# Nanobody mutations against a DUF985 domain-containing protein from Plectus sambesii

Target sequence: MATYLPKNAEALELYKKLQLAAHPECTGWFVEVYRSSLPVLRSEETRTALSSIHFLHDGARPGHWRELKSDELFVWQQGSSLQISIISPDGHLKELVIGNILTDSRAHEYQVAMPANHVFASRVLDSSSYTLTACVVAPAWTMDDFKSCDEAEMLARFPQHAEVIKSYF

Starting nanobody: QVQLQESGGGLVQAGGSLRLSCAGSGRILIFHTRAWFRQAPGKEREFVSSIMGRFDTTVYRDSVKGRFTIARDNAANAVYLQMNSLKPEDTAVYYCAAGASQPFLAYWGQGTQVTVSS

Folding the sequences together gives this model.
């Protein structure tokens, strides 16, 4: 099996310089930049305040539908614009594009928040390119907070959004 | 690939000190998390300390704070655990680990035994 590496030349350079690794639960590559030791409460549970990563999104593969019990913020930094689709727990779909608003008319924001317990997926708009984001999670990311959502689950939960859901699989 | 090898374990009397080393080979891990875990007989593996990122952020298990110090030497591709004021409760096999984040430590060493006699 071939190692999962960026095929885009600039993305491969970022992969090497930032010492990224394949994300074990998502498409793309990442490395953790910071993890806070400051305690905070989430409901009655003590957690730490936040964590952040470099996240290199793969133009060839959409980000899978996933859910997190913490807030997550994507901050666009470089590359192609990134489309994000977000479905609230009550089934409301929101879509937006982040990128360089001065150079890509499809992008209207530099950052997006995926609130806790929302399901979301992402796509690099230029499939031959990449997107680099900072991703901040508050409280700090843990595996117990994370869930990958397969196509059958997504269609059962949100059948009214079948077309958008399928577009990421 | 990254390969990790612990050293510096041994037998020490309570109150004594040991310094564990973890040598890495393969790709330089200066931006990855480096961590120490331990496992006592009959117990689950538990976190001891980590050092992460470009900011050298350190985290310690509460029971070792003030006694243990994690440090790294990127030129040597090594991480160290200075263990002072050792207690019999610190007796365990100590493992070093590395990965792209603390939740995702992909590489593990074989372990080194630390035994603290009363």

The site spans the target's K17–E25 stretch, a strand running from F30 to R35, and W141 and M143. The binder's CDR1 meets target Q19, CDR2 lies by R35, and CDR3 pairs with the strand and reaches toward W141. Numbering is sequential along each chain, without antibody conventions.

All structures and binding outcomes here are computed, not measured. Each mutant is made from, and compared with, the best design so far, called the baseline.

## 1. M52→I

In the binder's CDR2, M52 packs against target R35. Isoleucine here ranks better and becomes the baseline. I52 touches both E32 and R35 of the target, so a shorter, branched side chain may sit more snugly on the strand. Elsewhere, binder R54 gains a hydrogen bond to the target's K17 backbone, while CDR1 loses contacts with L18 and Q19.

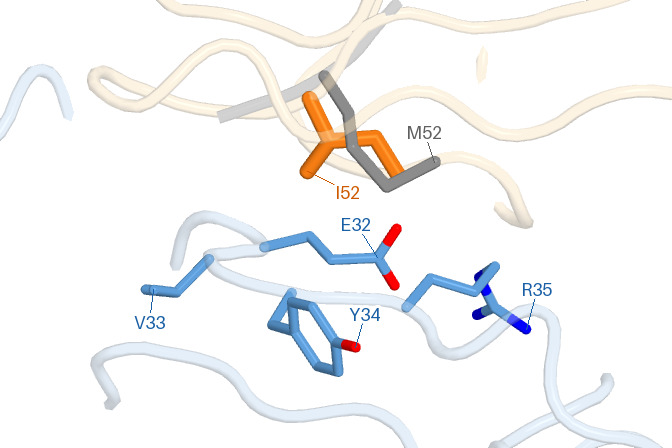
M52→I beside target E32, V33, Y34 and R35, with the old side chain gray, the new one orange and target residues blue. In every panel, a dashed line is a polar contact in that particular model; the text goes by what most predictions agree on, which may be fewer bonds.

## 2. I52→L/A100→H

Binder I52 rests on target E32 and R35, while A100 in CDR3 touches target F30 and forms a backbone-to-backbone hydrogen bond with E32. The mutant ranks far worse and yields no reliable pose. Histidine may crowd the paired backbones, but the two mutations cannot be separated.

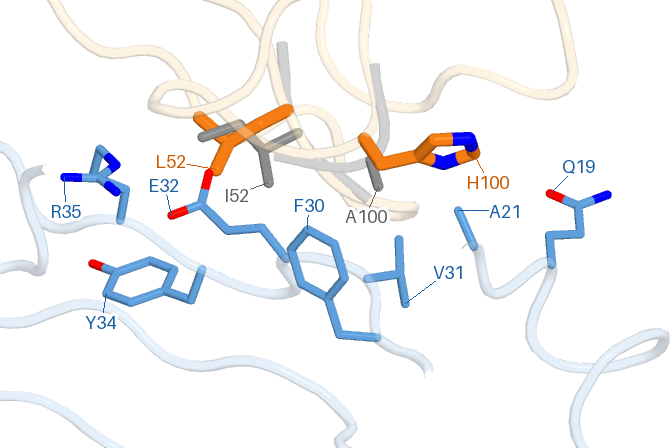
I52→L/A100→H near target F30, V31, E32 and R35.

## 3. I52→H/P103→Q

I52 is replaced again, now with CDR3's P103, which lies against target R35 and W141. This pair ranks worse. H52 hydrogen-bonds to target E32, and Q103 leaves R35 to touch W141 and T142 and bond to the M143 backbone. The added polar contacts may not repay the loss of nonpolar packing and proline's rigidity.

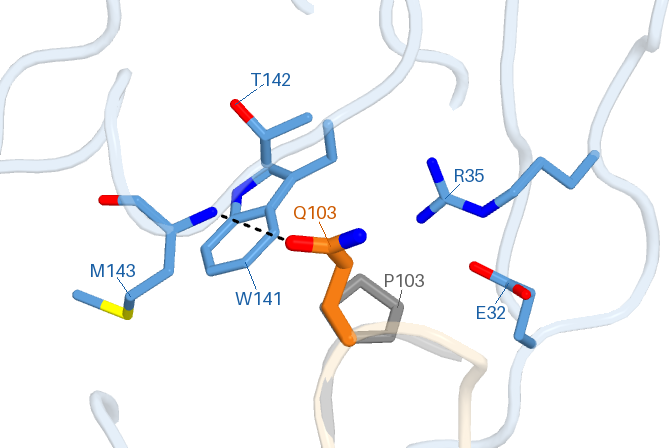
P103→Q with target R35, W141, T142 and M143.

## 4. H32→L

The binder's H32, in CDR1, leans on target Q19 and hydrogen-bonds to its backbone. With leucine, the design ranks far worse. L32 makes no stable target contact, and binder R54 loses its bond to K17. Leucine's side chain cannot hydrogen-bond, which suggests that histidine's bond is an important anchor.

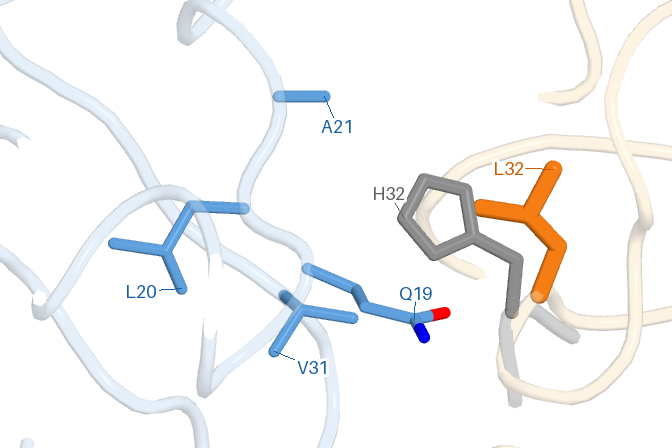
H32→L near target Q19, L20, A21 and V31.

## 5. T33→N

Binder T33, in CDR1, only grazes target E32. The asparagine mutant ranks worse, although N33 hydrogen-bonds to E32 and CDR2 adds contacts with target L18 and V33. These gains do not explain the decline.

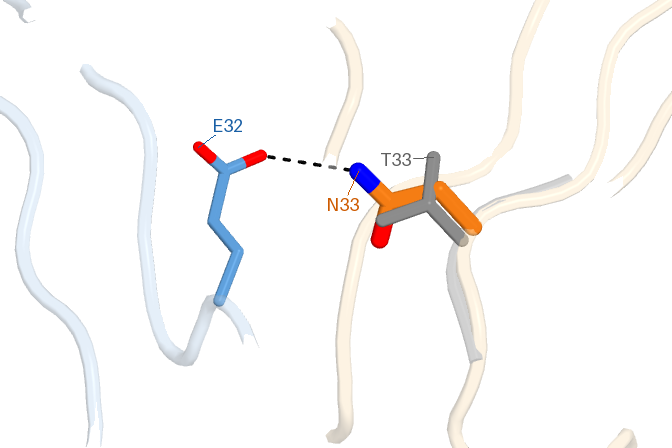
T33→N beside target E32.

## 6. L29→P/T57→N

In the binder, CDR1's L29 touches target Q19 and CDR2's T57 touches target Y34. Together the mutations rank better, and both are carried forward. P29 and N57 keep those contacts, N57 adds a hydrogen bond to the target's R35 backbone, and binder V59 now packs on R35. The new bond could secure CDR2 and proline could stiffen CDR1, but neither mutation is tested alone.

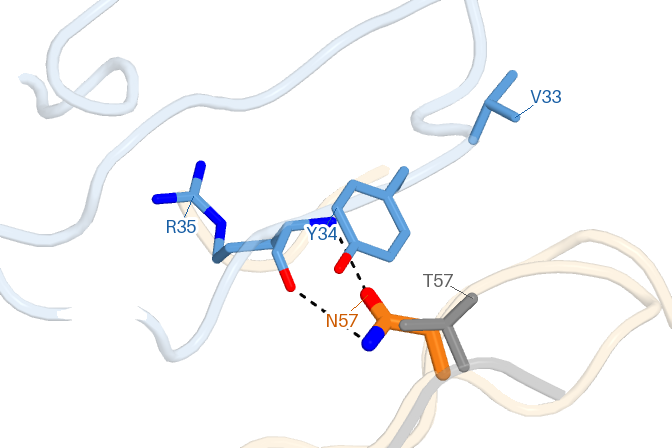
T57→N alongside target V33, Y34 and R35.

## 7. I30→L/S101→Q

Binder I30 in CDR1 brushes target Q19, and S101 in CDR3 sits against target F30 and E32. The result ranks far worse. L30 remains peripheral, and Q101 adds a hydrogen bond to E32. However, binder Q102 loses its backbone bond to E32, and both Q102 and P103 come off target R35. The longer glutamine may displace CDR3, though L30 could also contribute.

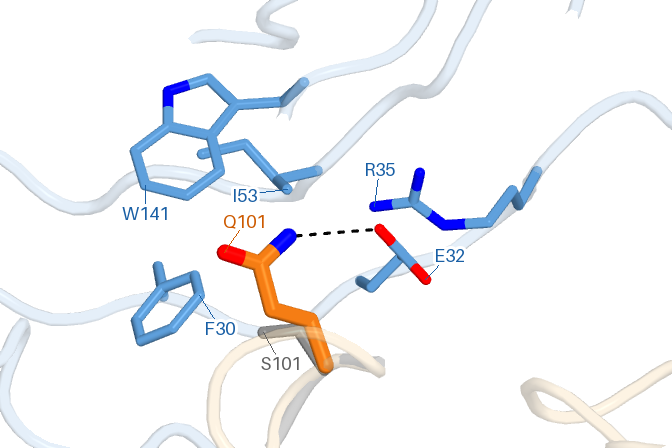
S101→Q among target F30, E32, R35 and W141.

## 8. F31→L/F104→E

F31 in the binder's CDR1 packs on target Q19 and bonds to it through its own backbone. CDR3's F104 fills a patch formed by target H23, P24, E25, F30, W141 and M143. Replacing both gives a mutant that ranks far worse. L31 preserves the Q19 contacts, whereas E104 reaches only P24 and M143. A carboxylate in this largely nonpolar patch, near acidic E25, is the likelier cause, though it is not isolated.

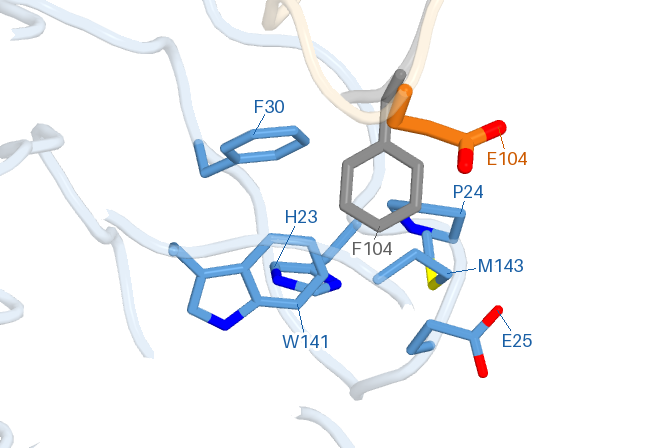
F104→E at target H23, P24, E25, F30, W141 and M143.

## 9. I52→K

Lysine replaces binder I52, which contacts target E32 and R35. It ranks far worse, and no dependable pose emerges. Although lysine could in principle pair with E32, burying its charge next to R35 is probably costly.

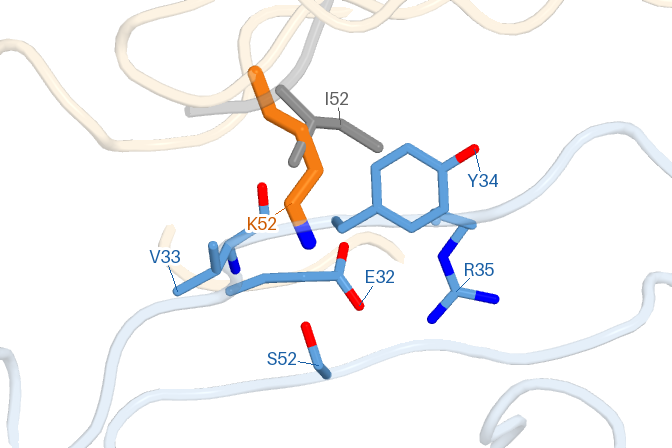
I52→K overlaid on the earlier design's pose, with target E32, V33, Y34 and R35.

## 10. F104→L

Binder F104, in the patch around target F30 and W141, now changes alone. The ranking is essentially unchanged, and the baseline keeps phenylalanine. L104 retains target P24, F30 and W141 but loses H23, E25 and M143. Nonpolar contact with the core of the patch appears sufficient, even without an aromatic ring.

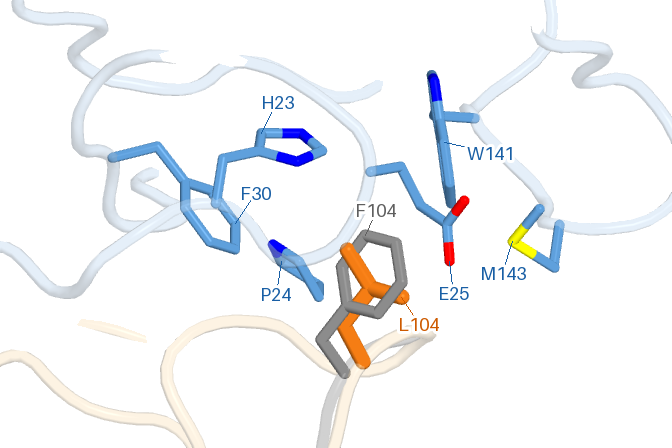
F104→L facing target H23, P24, E25, F30, W141 and M143.

## 11. N57→D

Binder N57 touches target Y34 and hydrogen-bonds to the R35 backbone. Aspartate ranks worse. D57 stays on Y34 but loses the bond. The two side chains are similar in shape, so the likely explanation is that asparagine donates a hydrogen bond to the backbone carbonyl, which charged aspartate cannot do.

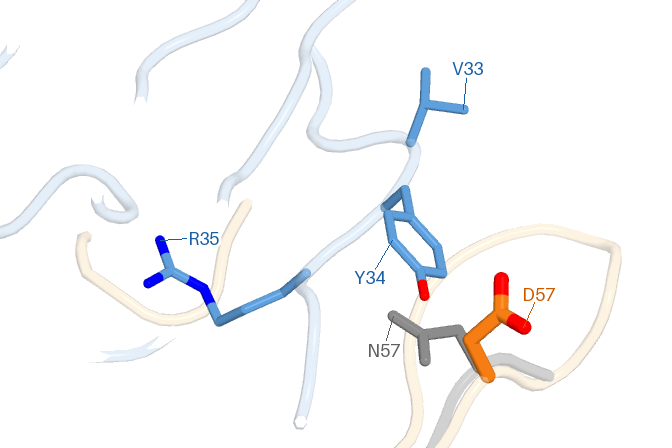
N57→D next to target V33, Y34 and R35.

## 12. A100→N/F104→Q

Both mutations fall in the binder's CDR3, where A100 meets target F30 and E32 and F104 covers the patch by W141. The mutant ranks far worse, with no trustworthy pose. Enlarging position 100 may disturb the backbone pairing, and polar glutamine may suit the patch poorly. Either or both could be responsible.

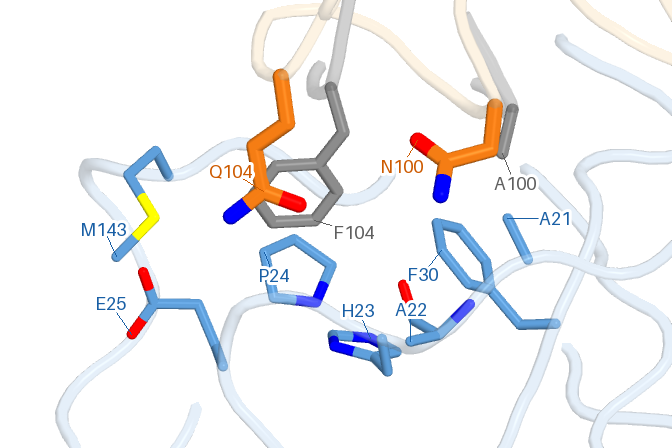
A100→N/F104→Q overlaid on the earlier design's pose, near target H23, P24, E25, F30 and M143.

## 13. I52→F/F104→L

A phenylalanine replaces binder I52, which sits on target E32 and R35, and leucine again replaces F104 in the W141 patch. The combination ranks far worse. L104 makes the same contacts as in mutant 10, where it is neutral, which points to F52. The ring lies on target V33 and Y34 instead, and binder N57 loses both Y34 and its bond to R35. Its bulk probably pushes CDR2 out of place.

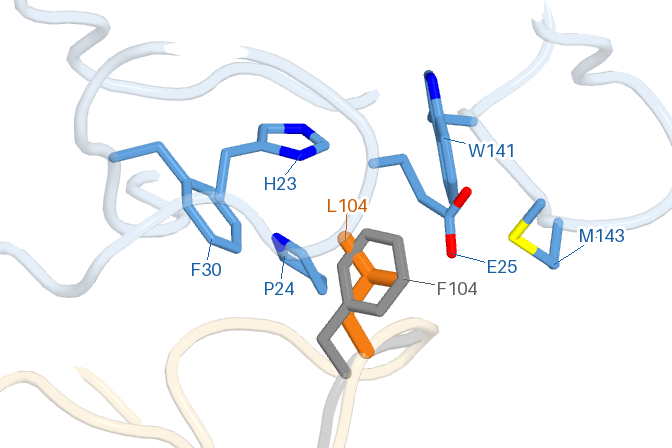
F104→L with target H23, P24, E25, F30, W141 and M143.

## 14. Q102→K

Q102 in the binder's CDR3 packs against target R35 and bonds to E32 through its own backbone. The lysine mutant ranks far worse. K102 keeps both contacts, and only binder V59's contact with R35 disappears. That small change hardly accounts for the drop, but repulsion between lysine and R35 might.

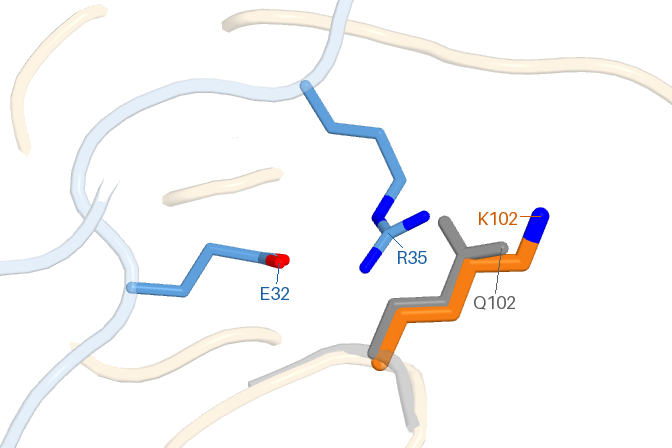
Q102→K beside target E32 and R35.

## 15. G53→D

Binder G53, in CDR2, makes only glancing contact with target E32 and V33. With aspartate, the design ranks about the same, so the baseline stands. D53 has no persistent target contact, which may be why its charge is tolerated. Nearby, binder I52 trades target R35 for Y34, F55 touches V33, and Q102 gains a hydrogen bond to R35.

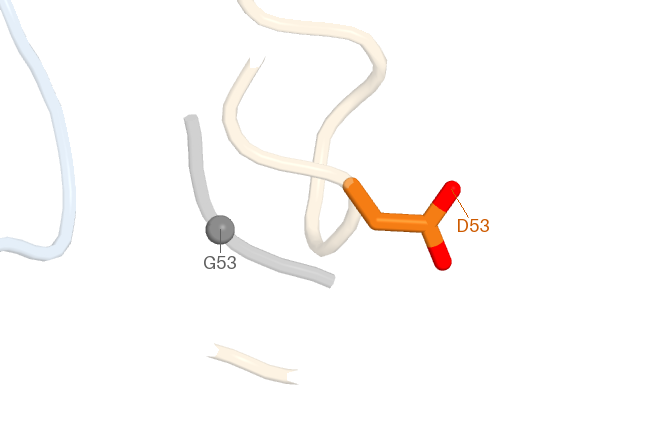
G53→D with the old binder overlaid on the new pose and no target residue close enough to draw.

## 16. F31→R

Binder F31 rests on target Q19 and bonds to it through its own backbone. Arginine ranks better and is adopted. R31 keeps both interactions, packs on target L18 and hydrogen-bonds to the K17 backbone. Its long side chain probably preserves the packing while delivering a donor to an exposed carbonyl in this helical stretch.

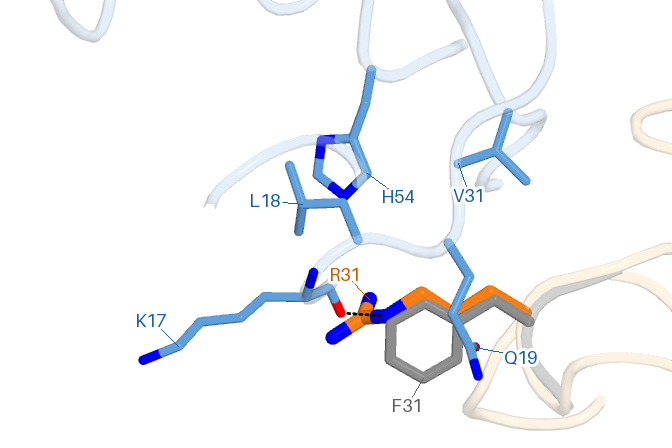
F31→R near target K17, L18, Q19, V31 and H54.

## The final design and what the target favors

Mutant 16 is the best design overall. It carries L29→P/F31→R/M52→I/T57→N, ranks far better than the start and has a confidently predicted interface.

Final sequence: QVQLQESGGGLVQAGGSLRLSCAGSGRIPIRHTRAWFRQAPGKEREFVSSIIGRFDNTVYRDSVKGRFTIARDNAANAVYLQMNSLKPEDTAVYYCAAGASQPFLAYWGQGTQVTVSS

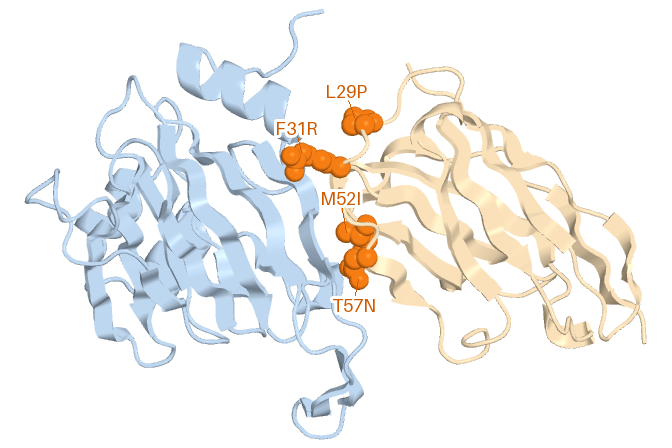
The final complex, with the target pale blue, the binder pale orange and side chains that differ from the start as orange spheres.

The predictions favor a binder that hydrogen-bonds to the target's exposed backbone. In CDR1, R31 and H32 reach target K17 and Q19, with P29 packed alongside. In CDR2, position 57 favors a donor such as asparagine for the R35 backbone, and position 52 favors compact, branched isoleucine against E32 and R35.

In CDR3, binder A100 through P103 hold the target's strand at F30, E32 and R35. Small residues at 100 and 101 and proline at 103 look safest, although their replacements are tested only in pairs. Position 104 suits a hydrophobic side chain, phenylalanine or leucine, against target P24, F30 and W141.

The predictions disfavor lysine near target R35, an aromatic ring as bulky as phenylalanine at binder position 52, loss of the hydrogen bonds from 32 or 57, and probably polar residues at 104. Extra side-chain hydrogen bonds to target E32 appear only in mutants that rank worse, so an added contact does not by itself imply stronger predicted binding.